# Mutating an antibody Fv against YtxJ

The target is the bacillithiol system protein YtxJ from Salisediminibacterium halotolerans.

Target sequence: MKMYKLIRQDDLDAMINQHSRFLLYKNSTTCPVSTEAFEEVRSYSEEDEALPVAYLHVQEAREASDYAANYFDVRHKSPQILLVENGSCSWNASHWHITADAIRSVAEK

Starting Fv, numbered sequentially along each chain: VH: DVHLQESGPGLVKPSQSLSLTCYVTGYSITSGYEWTWIRQFPGNKLEWMGYIDHEGRTEYNPSLKNRISITRDTSKNQFFLKLNSVTAEDTASYYCAAEGRENKIYGSYWGQGTTLTVSS VL: QIVLTQSPAIMSASPGEKVTLTCSASSTVNANFVYWYQQKPGSSPKLWIYSASKLASGVPARFSGSGSGTSYSLTISSLEAEDGASYFCHQYDQGIATFGGGTKLEIK

All structures and binding outcomes here are computed predictions, not measurements.

## Step 1: H:Asp53Ala, H:Gly100Leu, H:Tyr106Asp

Binder residues carry H: (heavy) or L: (light); target residues have no prefix. H:Asp53 hydrogen-bonds to His95, while H:Gly100 grazes Trp96 and H:Tyr106 packs against it. What happens when all three change?

Prediction: The variant ranks far lower than the starting design, with no reliable pose. Losing contacts to both His95 and Trp96 is a plausible cause.

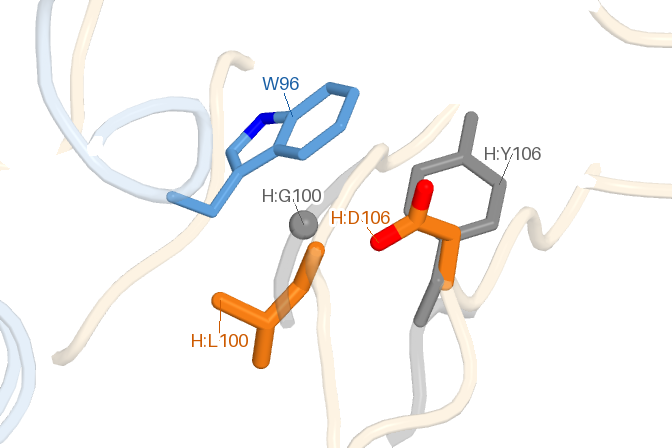
H:Gly100Leu and H:Tyr106Asp overlaid on the earlier pose near Trp96, with old side chains gray, new ones orange and target residues blue. Only one of the repeated predictions is pictured each time, with dashes for its possible hydrogen bonds; only those that persist from model to model count as bonds in the text.

## Step 2: H:Gly100Tyr, H:Arg101Ser, L:Asn30Tyr

Next to H:Gly100, H:Arg101 forms salt bridges with Glu36 and Glu40. L:Asn30 brushes Trp91 and the Ala102 helix. How do two tyrosines and a serine fare?

Prediction: They rank far lower and yield no dependable complex. Serine cannot replace the salt bridges, though either tyrosine may also hurt.

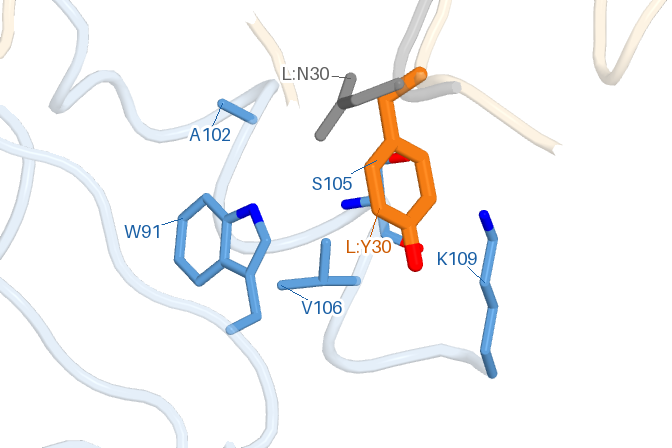
L:Asn30Tyr overlaid near Trp91, Ala102, Ser105 and Val106.

## Step 3: H:Arg57Glu, H:Glu59Gly

In CDR-H2, H:Arg57 lies against His76 and Lys77, and H:Glu59 pairs with Arg75 and Lys77. What if the negative charge moves two positions?

Prediction: The rank is about level, and the starting design stays. H:Glu57 takes over the Arg75 salt bridge and H:Thr58 gains hydrogen bonds, probably offsetting the lost contacts.

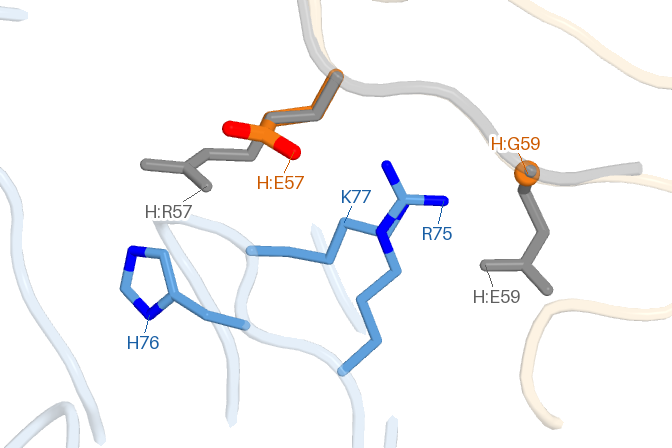
H:Arg57Glu and H:Glu59Gly beside Arg75, His76 and Lys77.

## Step 4: H:Gly100Ile, L:Phe33Ser

L:Phe33 in CDR-L1 rests on Trp91, His97 and Ala102. Can it shrink while H:Gly100 grows beside Trp96?

Prediction: This pair ranks far lower, without a credible pose. Removing the ring likely costs packing, but isoleucine's effect cannot be separated.

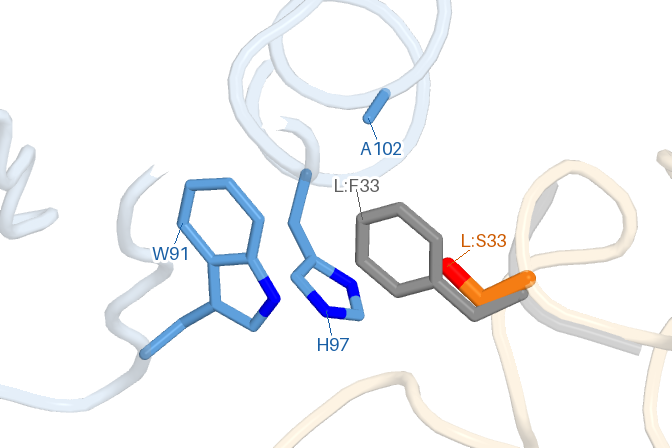
L:Phe33Ser overlaid near Trp91, His97 and Ala102.

## Step 5: H:Arg101His, L:Asn30Ala

What if histidine replaces the arginine bridging Glu36 and Glu40, and alanine the asparagine skimming the Ala102 helix?

Prediction: The design ranks far lower and cannot be placed with confidence. Histidine, shorter and mostly neutral, probably serves those glutamates poorly.

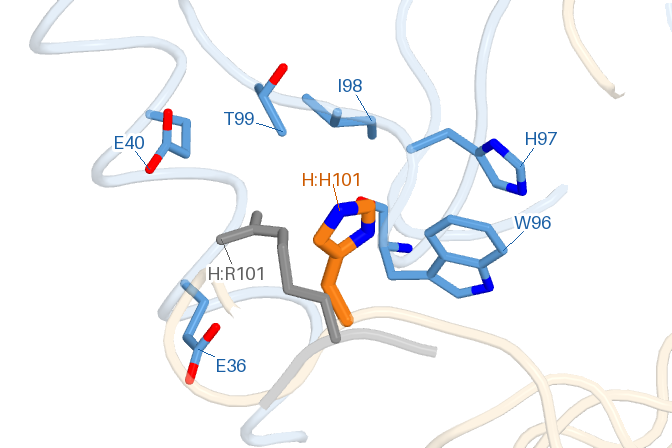
H:Arg101His overlaid near Glu36, Glu40 and Ile98.

## Step 6: H:Ser31Arg, H:Glu55Asp

H:Ser31 in CDR-H1 lightly touches Pro32 and Val33, and H:Glu55 hydrogen-bonds to Ser78. What comes of lengthening one and shortening the other?

Prediction: The variant ranks higher and becomes the current lead. H:Arg31 still touches only lightly and H:Asp55 merely grazes Ser78, so the contacts do not explain the gain.

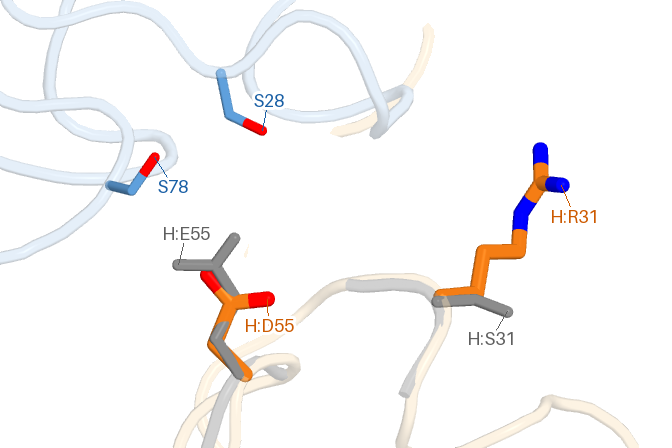
H:Glu55Asp and H:Ser31Arg, shown with Ser28 and Ser78.

## Step 7: H:Asp53Asn, L:Gln94His

H:Asp53 hydrogen-bonds to His95, and L:Gln94 in CDR-L3 leans on Trp91. Do two fairly conservative swaps matter?

Prediction: They rank far lower than the current lead. Both new residues keep those contacts, but H:Glu34 and H:Tyr51 lose packing against His95. Aspartate's charge may help organize this cluster.

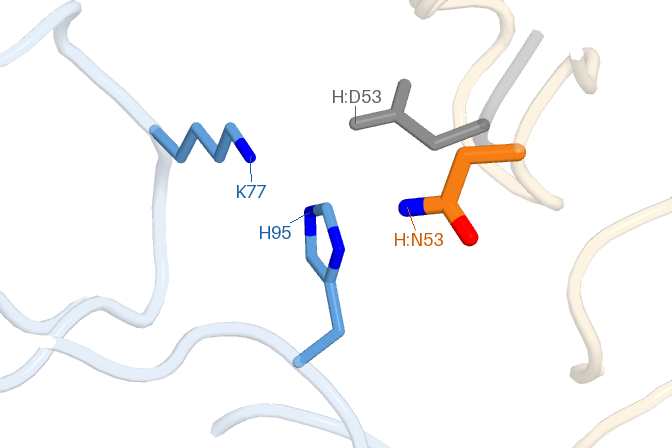
H:Asp53Asn beside Lys77 and His95.

## Step 8: H:Gly32Ser, L:Phe33Tyr

H:Gly32 skims Val33, while L:Phe33 covers Trp91, His97 and Ala102. What do two new hydroxyls bring?

Prediction: The rank is essentially unchanged, and neither mutation is kept. L:Tyr33 adds a hydrogen bond to the His97 backbone while L:Asp93 loses one to Trp91, perhaps an even trade.

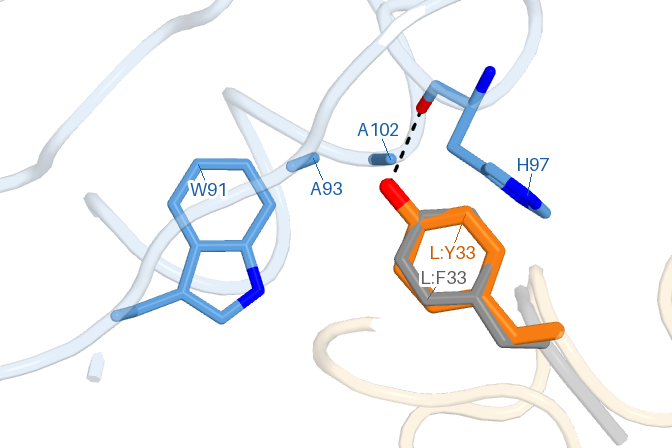
L:Phe33Tyr among Trp91, Ala93, His97 and Ala102.

## Step 9: H:Tyr51Lys, H:His54Arg, L:Asp93Ala

H:Tyr51 contacts Lys77 and His95, H:His54 meets Val33, and L:Asp93 hydrogen-bonds to Trp91. How does a more positive surface do?

Prediction: It ranks far lower, and no clear pose emerges. New positive charges in CDR-H2 may be repelled by Arg75 and Lys77.

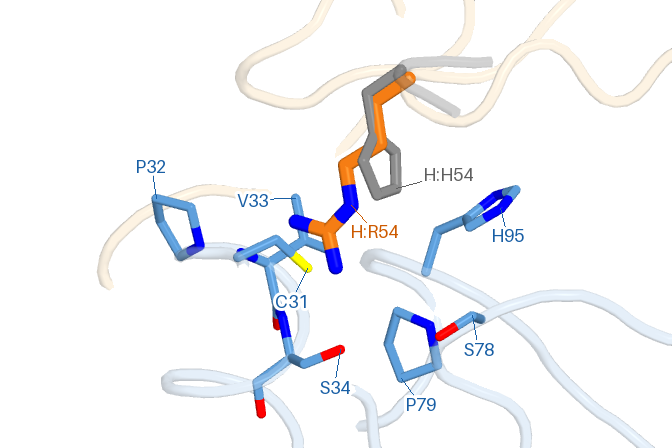
H:His54Arg overlaid near Cys31, Val33, Ser78 and His95.

## Step 10: H:Tyr33Gly, H:Gly100Gln

H:Tyr33 makes no consistent target contact, and H:Gly100 only grazes Trp96. What if one loses its side chain as the other gains one?

Prediction: The pair ranks higher and is carried forward. H:Gln100 packs against Trp96 as H:Glu34 and H:Tyr106 stop doing so, while H:Arg31 settles on Pro32 and H:Asp55 bonds to Ser78. Removing the tyrosine may make room for glutamine.

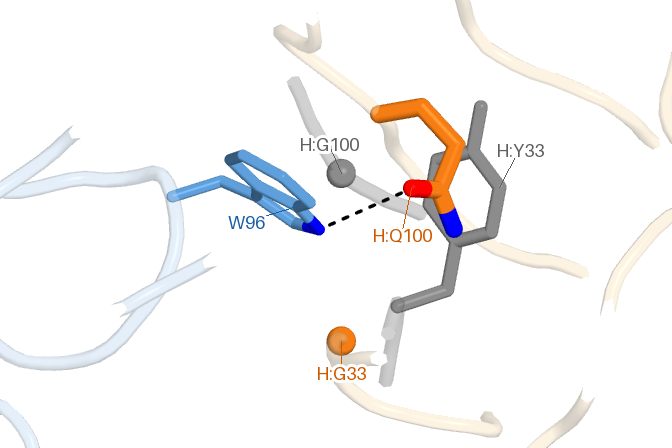
H:Gly100Gln and H:Tyr33Gly beside Trp96.

## Step 11: H:Arg57Asn, L:Phe33Tyr, L:Asp93His

H:Arg57 sits against His76 and Lys77, while L:Phe33 and L:Asp93 both contact Trp91. How does the tyrosine swap fare with different partners?

Prediction: This combination ranks higher and takes the lead. L:Tyr33 and L:Tyr92 hydrogen-bond to the backbones of His97 and Ser94, respectively, while L:His93 makes no lasting contact. H:Asn57 stays against Lys77, possibly with less repulsion than arginine.

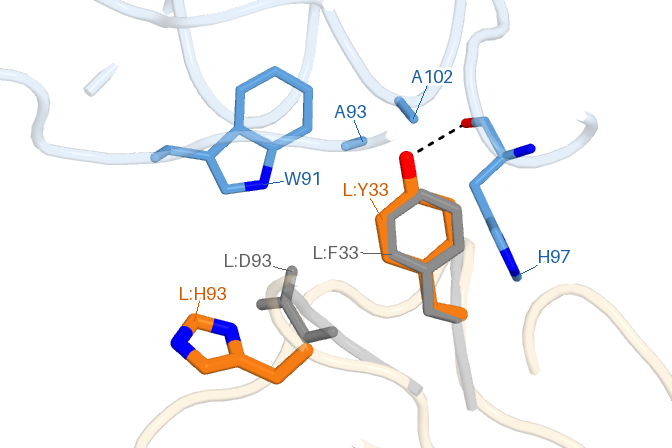
L:Phe33Tyr and L:Asp93His near Trp91, His97 and Ala102.

## Step 12: H:Arg31Ala, H:Glu59Trp

H:Arg31 rests on Pro32, and H:Glu59 bridges Arg75 and Lys77. Can hydrophobic residues stand in?

Prediction: The result ranks far lower, with its pose uncertain. The likely cost is losing salt bridges without the replacement acid of step 3.

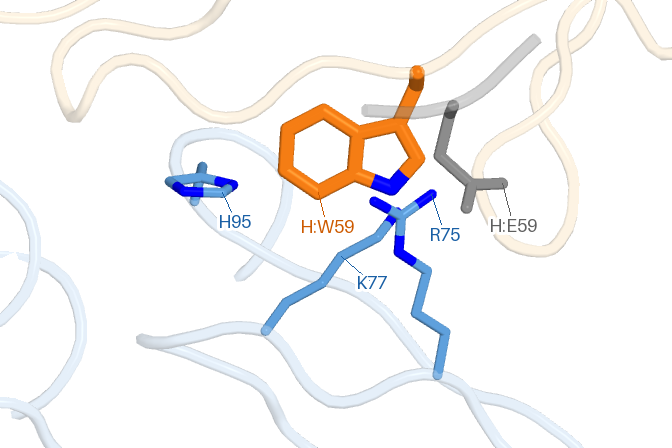
H:Glu59Trp beside Arg75, Lys77 and His95.

## Step 13: H:Asp53Glu, H:Arg101Leu, L:Asn30Asp

H:Asp53 bonds to His95, and L:Asn30 brushes the Ala102 helix. H:Arg101 now pairs with Glu40 and lies along Trp96 and Thr99. How do two acids and a leucine compare?

Prediction: They rank far lower, giving no trustworthy pose. Leucine offers packing without charge, which is probably insufficient, though the other mutations may contribute.

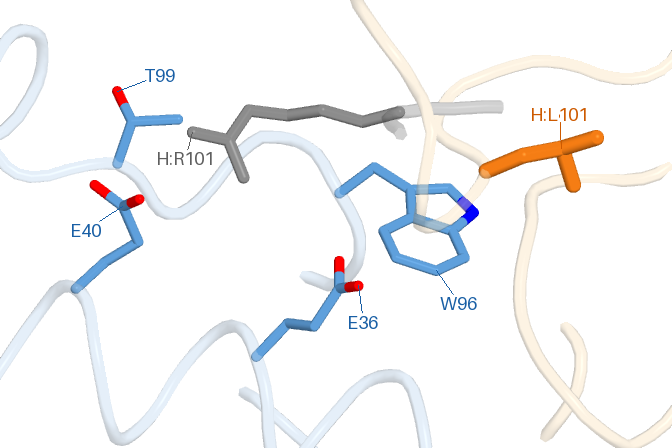
H:Arg101Leu overlaid near Glu36, Glu40, Trp96 and Thr99.

## Step 14: H:Gln100Val, H:Arg101Tyr

In the current lead, H:Gln100 only skims Trp96, while H:Arg101 reaches both Trp96 and Glu40. Would a branched side chain and a ring suit CDR-H3?

Prediction: The variant ranks far lower and finds no convincing placement. The missing salt bridge is again a suspect.

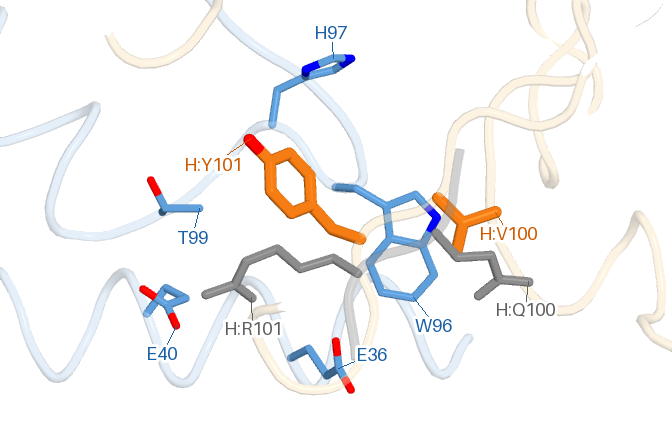
H:Arg101Tyr and H:Gln100Val overlaid near Glu36, Glu40 and Trp96.

## Step 15: H:His54Tyr, H:Gln100Gly, L:Tyr33Phe

H:His54 contacts Cys31, His95 and the Ser78 backbone, H:Gln100 grazes Trp96, and L:Tyr33 bonds to His97. What does a new tyrosine do alongside two reversions?

Prediction: Together they rank far lower. H:Tyr54 keeps histidine's contacts and adds Val33, but the light chain loses its hydrogen bonds to the His97 and Ser94 backbones. Those losses, or a floppier loop at H:Gly100, could be responsible.

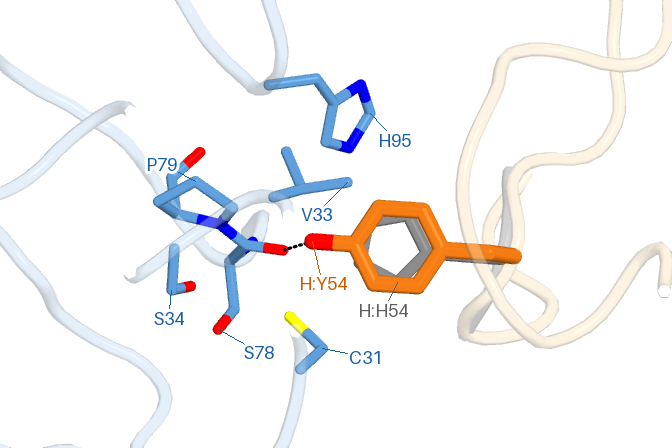
H:His54Tyr among Cys31, Val33, Ser78 and His95.

## Step 16: H:Asn103Lys, H:Gly107Arg, L:Tyr33His

Neither H:Asn103 nor H:Gly107 steadily contacts the target, whereas L:Tyr33 touches Trp91, His97 and Ala102. What follows from two positive charges and a smaller ring?

Prediction: The design ranks higher and becomes the current lead. L:His33 gives up Trp91 but keeps the His97 backbone bond, and L:Asn30 and L:Tyr92 gain packing. H:Lys103 just reaches Glu36 and H:Arg107 has no stable contact, so any benefit from them may be longer-range attraction to the acidic helix.

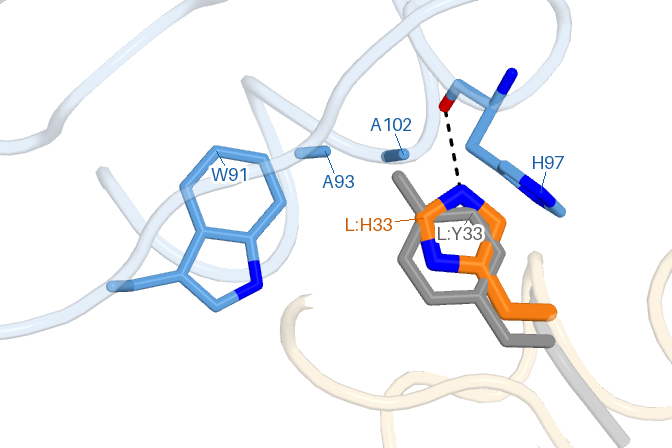
L:Tyr33His near Trp91, Ala93, His97 and Ala102.

## Step 17: H:Glu59Asn, H:Arg101Phe

H:Glu59 pairs with Arg75 and Lys77, and H:Arg101 with Glu36 and Glu40. Can both become neutral now?

Prediction: The variant ranks far lower, with no well-defined complex, probably because both sets of salt bridges disappear.

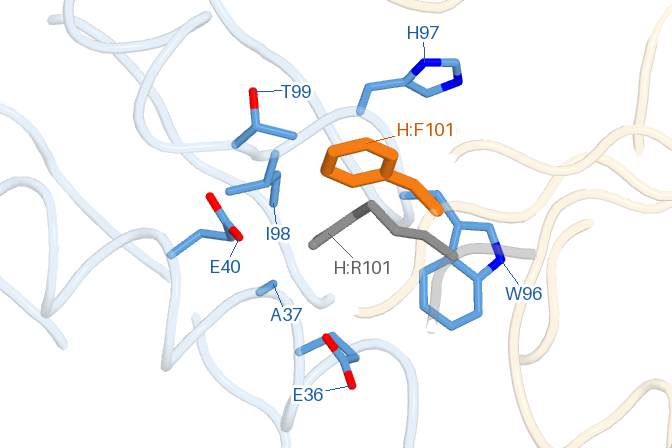
H:Arg101Phe overlaid near Glu36, Glu40, Trp96 and Thr99.

## The resulting design

The best design comes from step 16 and ranks far higher than the start in predicted binding. It carries H:Ser31Arg, H:Tyr33Gly, H:Glu55Asp, H:Arg57Asn, H:Gly100Gln, H:Asn103Lys, H:Gly107Arg, L:Phe33His and L:Asp93His.

Final sequence: VH: DVHLQESGPGLVKPSQSLSLTCYVTGYSITRGGEWTWIRQFPGNKLEWMGYIDHDGNTEYNPSLKNRISITRDTSKNQFFLKLNSVTAEDTASYYCAAEQREKKIYRSYWGQGTTLTVSS VL: QIVLTQSPAIMSASPGEKVTLTCSASSTVNANHVYWYQQKPGSSPKLWIYSASKLASGVPARFSGSGSGTSYSLTISSLEAEDGASYFCHQYHQGIATFGGGTKLEIK

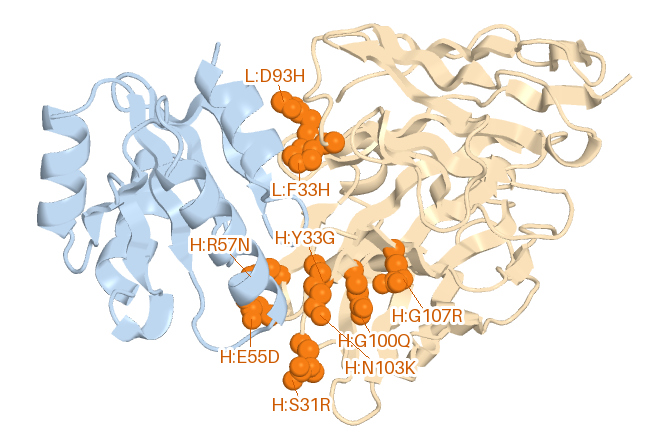
The final complex, with the target pale blue, the binder pale orange and mutated side chains as orange spheres.

## What YtxJ wants from a binder

The predictions favor matching two oppositely charged patches. Glu36 and Glu40 call for long, positive side chains in CDR-H3, supplied by H:Arg101 and H:Lys104. Every variant lacking that arginine ranks far lower, although none changes it alone. Arg75 and Lys77 call for an acid in CDR-H2, either H:Glu59 or, in one variant, H:Glu57.

Between the patches, the favored designs surround His95 with H:Glu34, H:Tyr51 and H:Asp53. Beside Trp96, they pair polar H:Gln100 with tiny H:Gly33. The light chain contributes rings that both pack and hydrogen-bond to the target backbone: L:Tyr92, and L:Tyr33 or L:His33.

The predictions argue against removing the paired charges, replacing H:Asp53, adding positive residues to CDR-H2, or putting hydrophobic side chains at heavy position 100. Because every step combines mutations, each of these preferences remains an inference.